The target is a NIPSNAP domain-containing protein from Gammaproteobacteria.

Target sequence: MKQLRIYTLKDKNTAETYFHHHWPKHLISLPKFGIFINNVYLGTDDQASQVIAIVTLPDGCDPHALNQEYMRSEEFKADMEGFDISGIIRVEEISLETTLF

Starting antibody Fv, numbered sequentially along each chain: VH: EVQLQESGPSLVKPSQTLSLTCSVTGDFSTYILWSWIRKFPGNKLEYMGYIFADVITGYHPSLKSRISITRDTSKNQYYLQLNSVTTEDTATYYCASGSLEVWGAGTTVTVSS VL: DIVLTQSPATLSVTPGDSVSLSCRASQSVGTYLHWYQQKSHESPRLLIKYVSELQSGIPSRFSGSGSGTDFTLSINSVETEDFGMYFCQQDNKQPHTFGGGTKLEIK

Folding the sequences together gives this model.
């Protein structure tokens, strides 16, 4: 099952830090929980405070429970070292049915 | 739009635990960060702490040994526990969302014998 | 902790006056400085984010300026609805902190 995830950070600088310094670490940690990363984007212009990810979750999983398991993990804690988590102020999750190609 | 409302006791005795509830209604599905703030007599505001993604908490260092912020996802509620209260914990307590854009109405708690 | 010092503690003014409220940080907060209004028996209301970004629904008589450690909230032609408490807040570093407030009251 694919999800589009939109992370809204408190500002552009925080979004750049999250994207450039912390998301590369998630590329290693998320697959350990069965989460495949299709792509990750940094927004521009009016969306410069946003990081956008497309991920694929295991079939039949509870996305909320899986995300909580990941966020309690030592892997996630290590990925977020030095980052003020309260700088992530909104998260939107959009379930995706299929792709055009 | 999201609405927040605090509830709990208005009077707590010293050494007891203060327990407050923040009830969330409206369109809260995009909100991931929830905070507690208090205002002392004399108009001093203190950011007490937050819960992120229902899991990760961060607390003011002066409160870290006696504060707990938790979530009940089945009831759309966030909880504040403050252990071992003293008269210095007398304040109006607010819950708030995001970068403090939306605030609850506040609930006044007096700590007295 | 970053200490935010607001001055004056009280401003007594007549409606129609223009005023400036000061907020000083003990160390640089960059542009991570926000302003709140709190009227009697109400919750705080966000007025300005990031020093100078006026929030939706806030009258244009409110404006903000400053950088680093010195910040100002300005109110041109104070109206009777403007009386109350004004707080600055920083979120540059944990713990996030508030100023001690300035009370704007009728003369």
């Amino acid at each position: 099952m694919k999800q589009l995830r939109i992370y809204t950070l408190k500002d552009k600088n925080t979004a750049e830090t999250y994207f450039h310094h912390h998301w590369p670490k998630h590329l290693i940690s998320l697959p350990k929980f069965g989460i495949f990363i299709n792509n990750v984007y940094l927004g521009t212009d009016d969306q410069a405070s946003q990081v956008i990810a497309i991920v694929t979750l295991p079939d039949g999983c509870d996305p909320h429970a899986l995300n909580q398991e990941y966020m309690r993990s030592e892997e996630f804690k290590a990925d977020m070292e030095g980052f003020d988590i309260s700088g992530i102020i909104r998260v939107e999750e959009i379930s995706l049915e299929t792709t055009l190609f | 739009e999201v609405q927040l409302q605090e509830s709990g006791p208005s009077l707590v005795k010293p050494s007891q635990t203060l327990s407050l509830t923040c009830s969330v209604t409206g369109d809260f599905s995009t909100y991931i960060l929830w905070s507690w703030i208090r205002k002392f007599p004399g108009n001093k505001l203190e950011y007490m702490g937050y819960i992120f993604a229902d899991v990760i908490t961060g607390y003011h260092p002066s409160l870290k040994s006696r504060i707990s912020i938790t979530r009940d996802t089945s009831k759309n509620q966030y909880y504040l526990q403050l252990n071992s209260v003293t008269t210095e914990d007398t304040a109006t307590y607010y819950c708030a969302s995001g970068s403090l854009e939306v605030w609850g109405a506040g609930t006044t708690v007096t700590v007295s014998s | 902790d970053i200490v935010l010092t607001q001055s004056p503690a009280t401003l007594s003014v007549t409606p129609g006056d223009s005023v400036s409220l000061s907020c000083r940080a003990s160390q640089s907060v960059g542009t991570y400085l926000h302003w709140y209004q709190q009227k009697s028996h109400e919750s705080p209301r966000l007025l300005i984010k990031y020093v100078s970004e006026l929030q939706s629904g806030i009258p244009s008589r409110f404006s903000g300026s400053g950088s680093g450690t010195d910040f100002t909230l300005s109110i041109n032609s104070v109206e009777t609805e403007d009386f109350g408490m004004y707080f600055c807040q920083q979120d540059n570093k944990q713990p996030h902190t508030f100023g001690g407030g300035t009370k704007l009251e009728i003369k």

All structures and binding effects described here are computed, not measured.

The first trial pairs H:S29N with H:T30P, and predicted binding is much stronger. (H: and L: mark the antibody's heavy and light chains; target residues have no prefix.) In CDR-H1, H:Ser29 only grazed Val91, whereas the longer asparagine hydrogen-bonds to its backbone. Proline gives up the threonine's backbone bond to Val91 and contact with Glu92, and rests against His64. Nearby, H:Asp27 gains a salt bridge to Arg90 and H:Tyr31 a hydrogen bond to His64, while H:Ile32 leaves Ile89 and Val91. The loop appears to settle differently, perhaps helped by proline's rigidity. Both replacements enter the parent sequence, the best design so far.

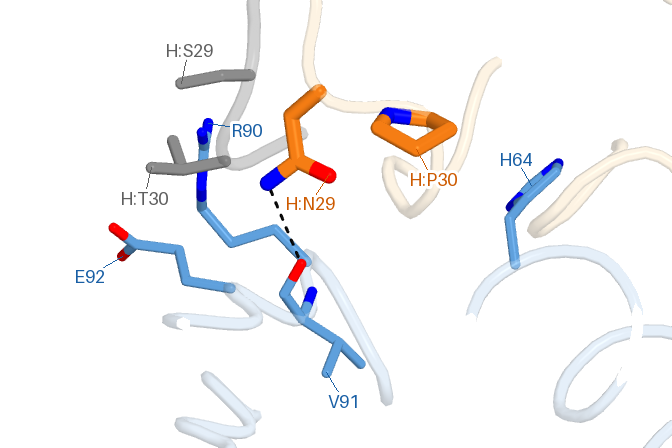
H:S29N and H:T30P near His64, Arg90, Val91 and Glu92, with the old binder overlaid on the new pose, old side chains gray, new ones orange and target residues blue. Only one of the repeated predictions is pictured each time, with dashes for its possible hydrogen bonds; some don't hold up in repeat predictions, and the text doesn't count them.

Next come H:Y50Q and H:G98D, which together are expected to hurt badly. The H:Tyr50 ring in CDR-H2 lay against Ile85 and Ser86; glutamine finds no lasting contact. In CDR-H3, aspartate replaces a glycine that skimmed Ile89 and forms a salt bridge to Arg90. However, H:Asp27 loses its own bridge to that arginine, and H:Leu33 loses its backbone bond and packing with Ile89. The new charge pair seems merely to displace an existing one.

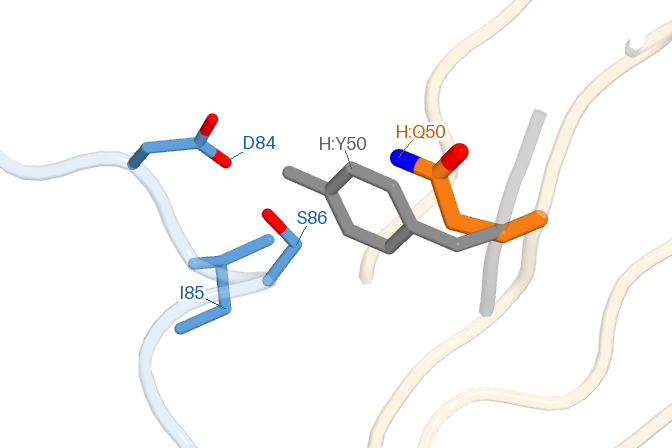
H:Y50Q beside Asp84, Ile85 and Ser86.

With H:A53S and L:Y32Q, the modelled interface improves. Serine keeps the alanine's contact with Met71, while neighboring H:Phe52 shifts from Ile85 to Met71. In CDR-L1, tyrosine lay against Lys10 and Asp11 and hydrogen-bonded to the latter; glutamine hydrogen-bonds to both. A flexible amide may suit this charged loop, though either replacement could be responsible. Both are kept.

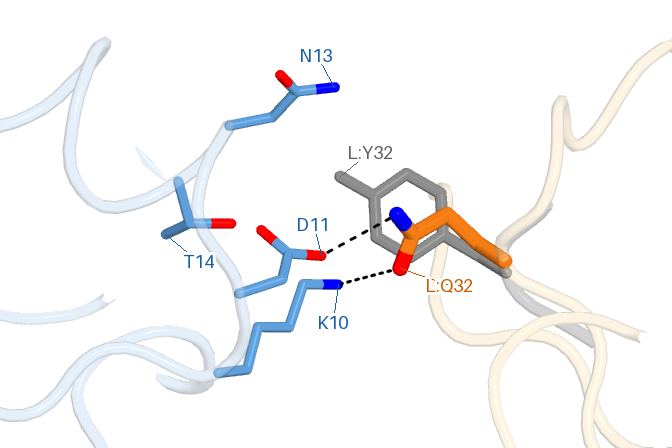
L:Y32Q with Lys10, Asp11, Asn13 and Thr14.

Combining H:D54N and H:V55L is computed to be strongly unfavorable. In the parent sequence, H:Asp54 hydrogen-bonds to Gln68, and H:Val55 sits against Gln68, Met71 and Arg72 on a target helix. The variant cannot be placed reliably, so its contacts are unknown. Losing the charge or crowding the helix could each be to blame.

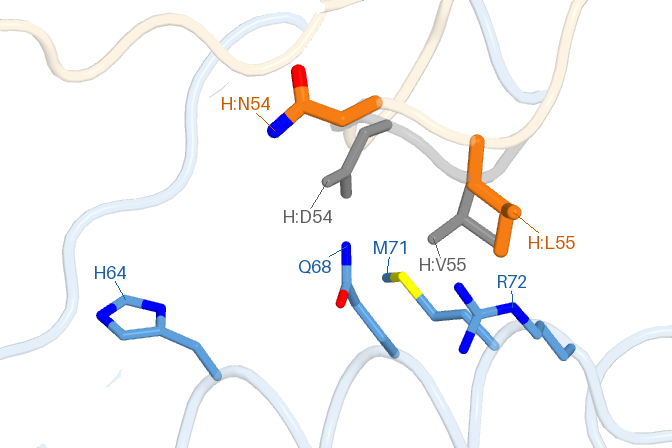
H:D54N and H:V55L near His64, Gln68, Met71 and Arg72.

Predicted binding is far weaker with H:N29H and H:Y50R. The trial removes both the amide that bonds to the Val91 backbone and the ring covering Ile85 and Ser86, and no dependable complex emerges. Histidine may not reproduce the amide's geometry, and charged arginine is an unlikely partner for isoleucine.

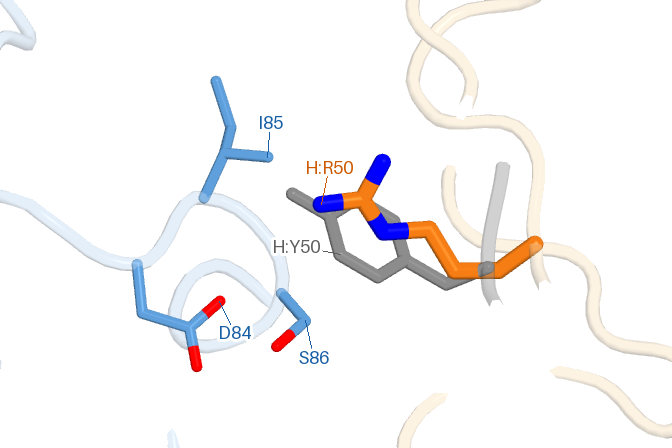
H:Y50R beside Asp84, Ile85 and Ser86.

Under H:Y31N and H:Y50S, the modelled interface deteriorates sharply. H:Tyr31 hydrogen-bonds to His64 and Asn67, lies against them and Met71, Val91 and Glu93, and pairs its backbone with Val91. Small polar residues probably cannot fill the space left by this tyrosine and H:Tyr50, although the new binding position is too uncertain to confirm it.

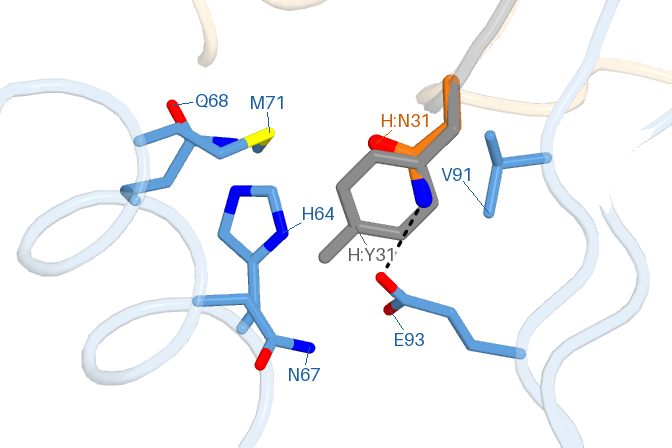
H:Y31N among His64, Asn67, Gln68, Met71, Val91 and Glu93.

The pair H:I32L and H:D54E is expected to hurt considerably. H:Ile32 leaned on Arg90, and H:Asp54 bonded to Gln68. These replacements only move a branch point and lengthen an acid, yet the model finds no trustworthy placement, leaving no contacts to explain the loss.

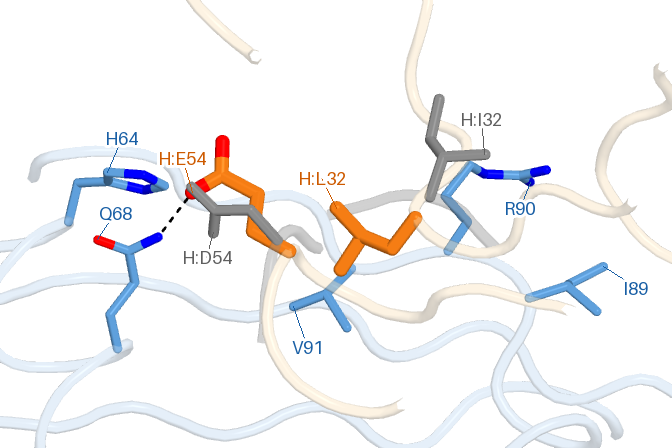
H:I32L and H:D54E with His64, Gln68, Ile89, Arg90 and Val91.

Introducing H:L33R and H:F52D makes predicted binding much weaker. Leucine touched Ser86 and Ile89 and paired its backbone with Ile89, while phenylalanine nestled among Met71, Ile88 and Val91. The antibody now sits differently, with arginine against Asp84 and aspartate making no persistent contact. Charges seem poorly suited to this largely hydrophobic patch.

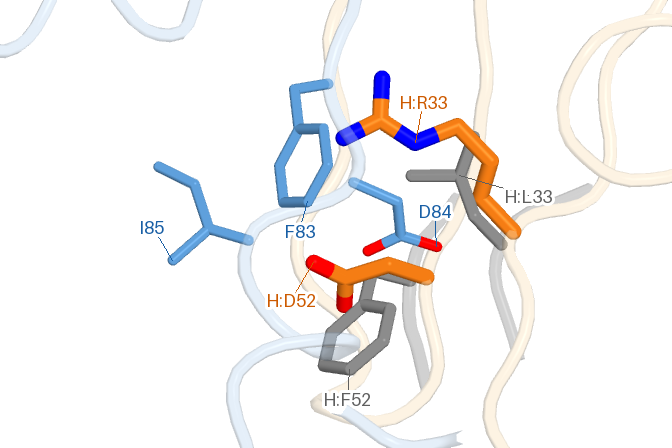
H:L33R and H:F52D near Phe83, Asp84 and Ile85, with the old binder overlaid on the new pose.

A trial of H:N29V with H:D54E is computed to be very unfavorable. Glutamate preserves the hydrogen bond to Gln68, but valine has no polar group to offer the Val91 backbone and only brushes Arg90. The bridge from H:Asp27 to Arg90 disappears, as do H:Tyr31's bond to Asn67 and contact with Met71, though H:Phe52 regains Ile85. This pattern suggests that the asparagine helps hold CDR-H1 in place.

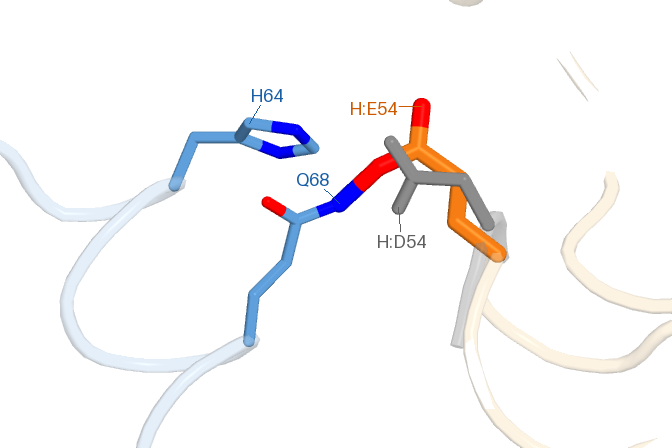
H:D54E with His64 and Gln68.

The modelled interface deteriorates greatly with H:I32L and H:S53T. The original side chains met Arg90 and Met71, respectively; where the new ones sit is uncertain. Both trials containing H:I32L have fared badly, which casts suspicion on leucine's shape, but neither tests it alone.

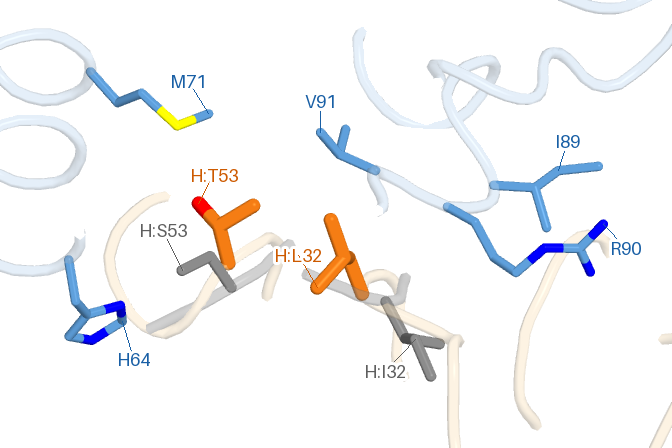
H:I32L and H:S53T near His64, Met71, Ile89, Arg90 and Val91.

On its own, H:I32V is expected to help. Valine rests against Arg90 just as isoleucine did, so the contacts do not explain the gain. Both branch at the beta carbon, unlike leucine, and valine may preserve the local backbone shape with less bulk. It joins the parent sequence.

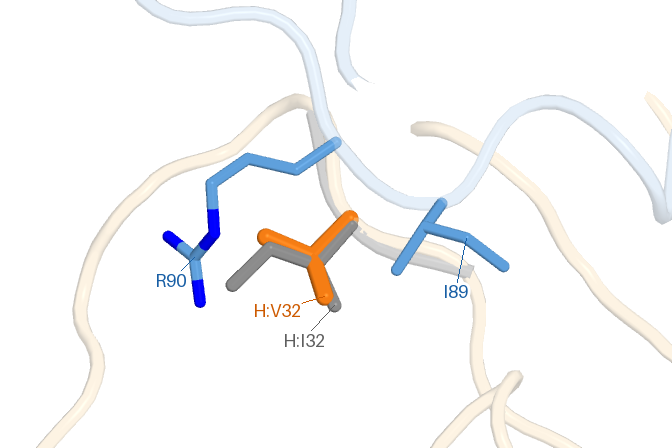
H:I32V beside Ile89 and Arg90.

Another single replacement, H:F52Y, leaves predicted binding far weaker, with no convincing model of the complex. Phenylalanine fitted against Met71, Ile88 and Val91, and tyrosine adds only a hydroxyl. That group plausibly lacks room or a hydrogen-bond partner in these nonpolar surroundings.

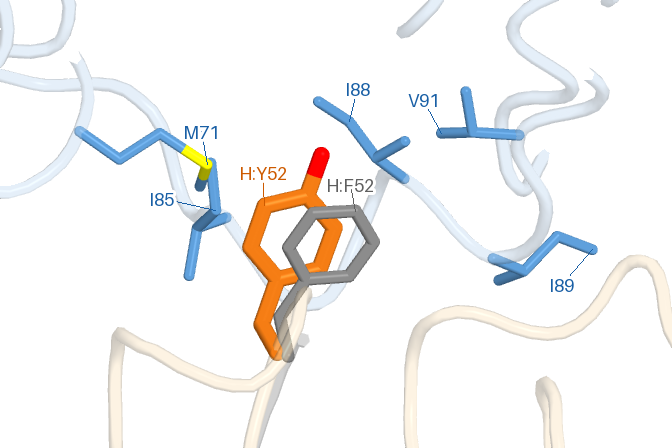
H:F52Y among Met71, Ile85, Ile88, Ile89 and Val91.

Together, H:F28G and H:D54E are computed to be favorable. Neither phenylalanine nor glycine at H:28 engages the target consistently, glutamate keeps the bond to Gln68, and H:Phe52 loses touch with Val91. The contacts offer no clear reason for the gain, though glycine might let CDR-H1 relax. Both replacements carry forward, suggesting that the earlier losses with H:D54E owed more to its partners.

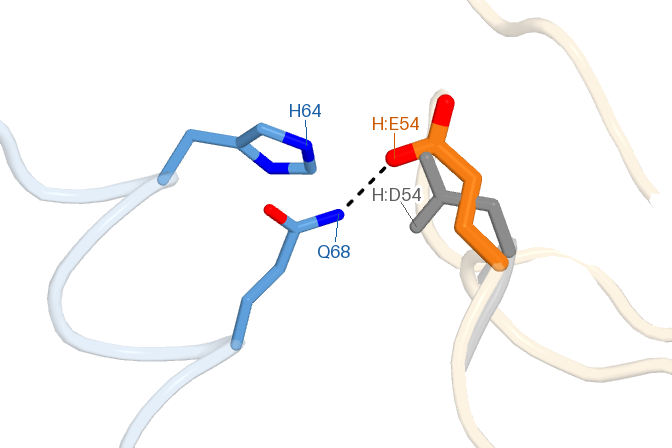
H:D54E next to His64 and Gln68.

With H:Y31R alone, the modelled interface deteriorates severely. Tyrosine's network across the helix and the Val91 strand gives way to an arginine pressed against the like-charged Arg90. H:Asp27, H:Asn29 and H:Pro30 lose their holds on Arg90, Val91 and His64, respectively. H:Val32 picks up Ile88 and Ile89, including a backbone bond to the latter, but this apparently cannot compensate.

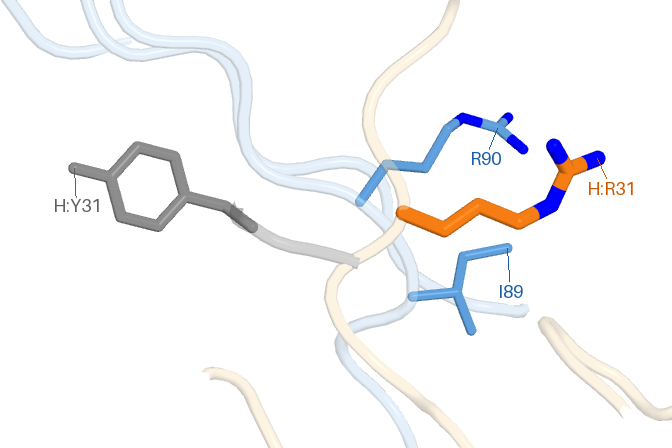
H:Y31R near Ile89 and Arg90, with the old binder overlaid on the new pose.

The combination of H:N29Q and H:Y31S is expected to hurt substantially. Both original residues bonded to the Val91 backbone; now glutamine only skims Arg90, and serine grazes Ile89 and Arg90. H:Val32 again moves onto Ile88 and Ile89, while the H:Asp27 salt bridge, the H:Pro30 contact with His64 and the H:Leu33 backbone bond to Ile89 vanish. The similar shift without any added charge suggests that losing the tyrosine is itself disruptive.

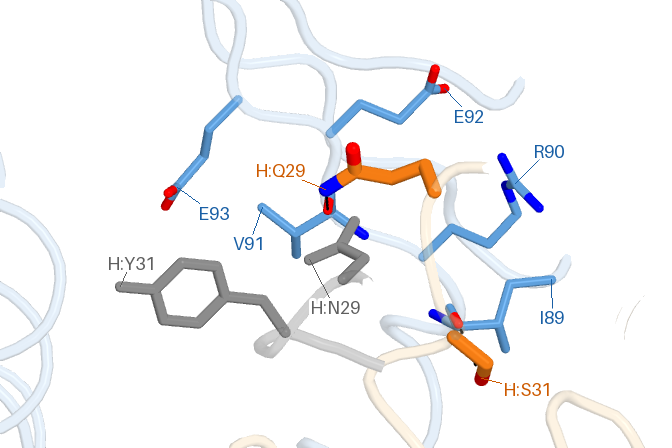
H:N29Q and H:Y31S along Ile89, Arg90, Val91, Glu92 and Glu93, with the old binder overlaid on the new pose.

The best design overall carries H:F28G, H:S29N, H:T30P, H:I32V, H:A53S, H:D54E and L:Y32Q. Its interface is modelled with confidence, and its predicted binding is much stronger than at the start.

Final sequence: VH: EVQLQESGPSLVKPSQTLSLTCSVTGDGNPYVLWSWIRKFPGNKLEYMGYIFSEVITGYHPSLKSRISITRDTSKNQYYLQLNSVTTEDTATYYCASGSLEVWGAGTTVTVSS VL: DIVLTQSPATLSVTPGDSVSLSCRASQSVGTQLHWYQQKSHESPRLLIKYVSELQSGIPSRFSGSGSGTDFTLSINSVETEDFGMYFCQQDNKQPHTFGGGTKLEIK

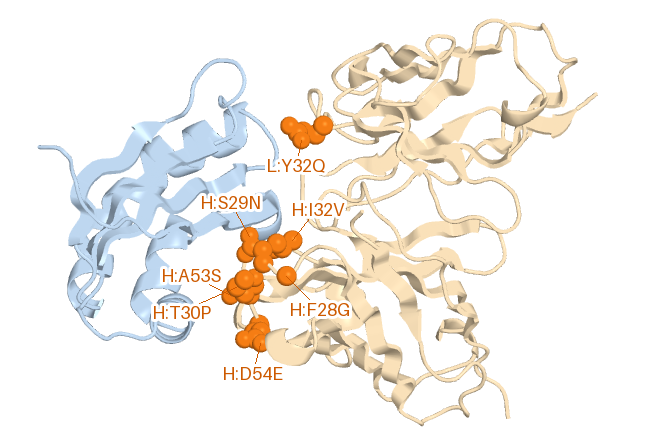
The final complex, with the target pale blue, the binder pale orange and side chains that differ from the start as orange spheres.

The predictions favor a binder whose CDR-H1 follows the target strand from Ile89 to Val91 and reaches the neighboring helix. That means an acid at H:27 for Arg90, asparagine at H:29 for the Val91 backbone, proline at H:30 against His64, tyrosine at H:31 spanning helix and strand, compact valine at H:32, and leucine at H:33 along Ile89.

In CDR-H2, they favor tyrosine at H:50 over Ile85 and Ser86, phenylalanine at H:52 against Met71 and Ile88, a small residue at H:53, an acid at H:54 for Gln68, and aliphatic side chains at H:55 and H:56 around Met71. The light chain supplies polar partners: L:Gln32 for Asp11, L:Tyr50 and L:Asp91 for Lys10, and L:Gln94 and L:His96 for Asp84, though of these only L:32 is varied here.

The clearest things to avoid, each tested alone, are arginine at H:31 and an added hydroxyl on H:Phe52. Paired replacements also caution against giving up H:Asn29 or H:Tyr50, placing leucine at H:32, and bringing charges into the hydrophobic patch.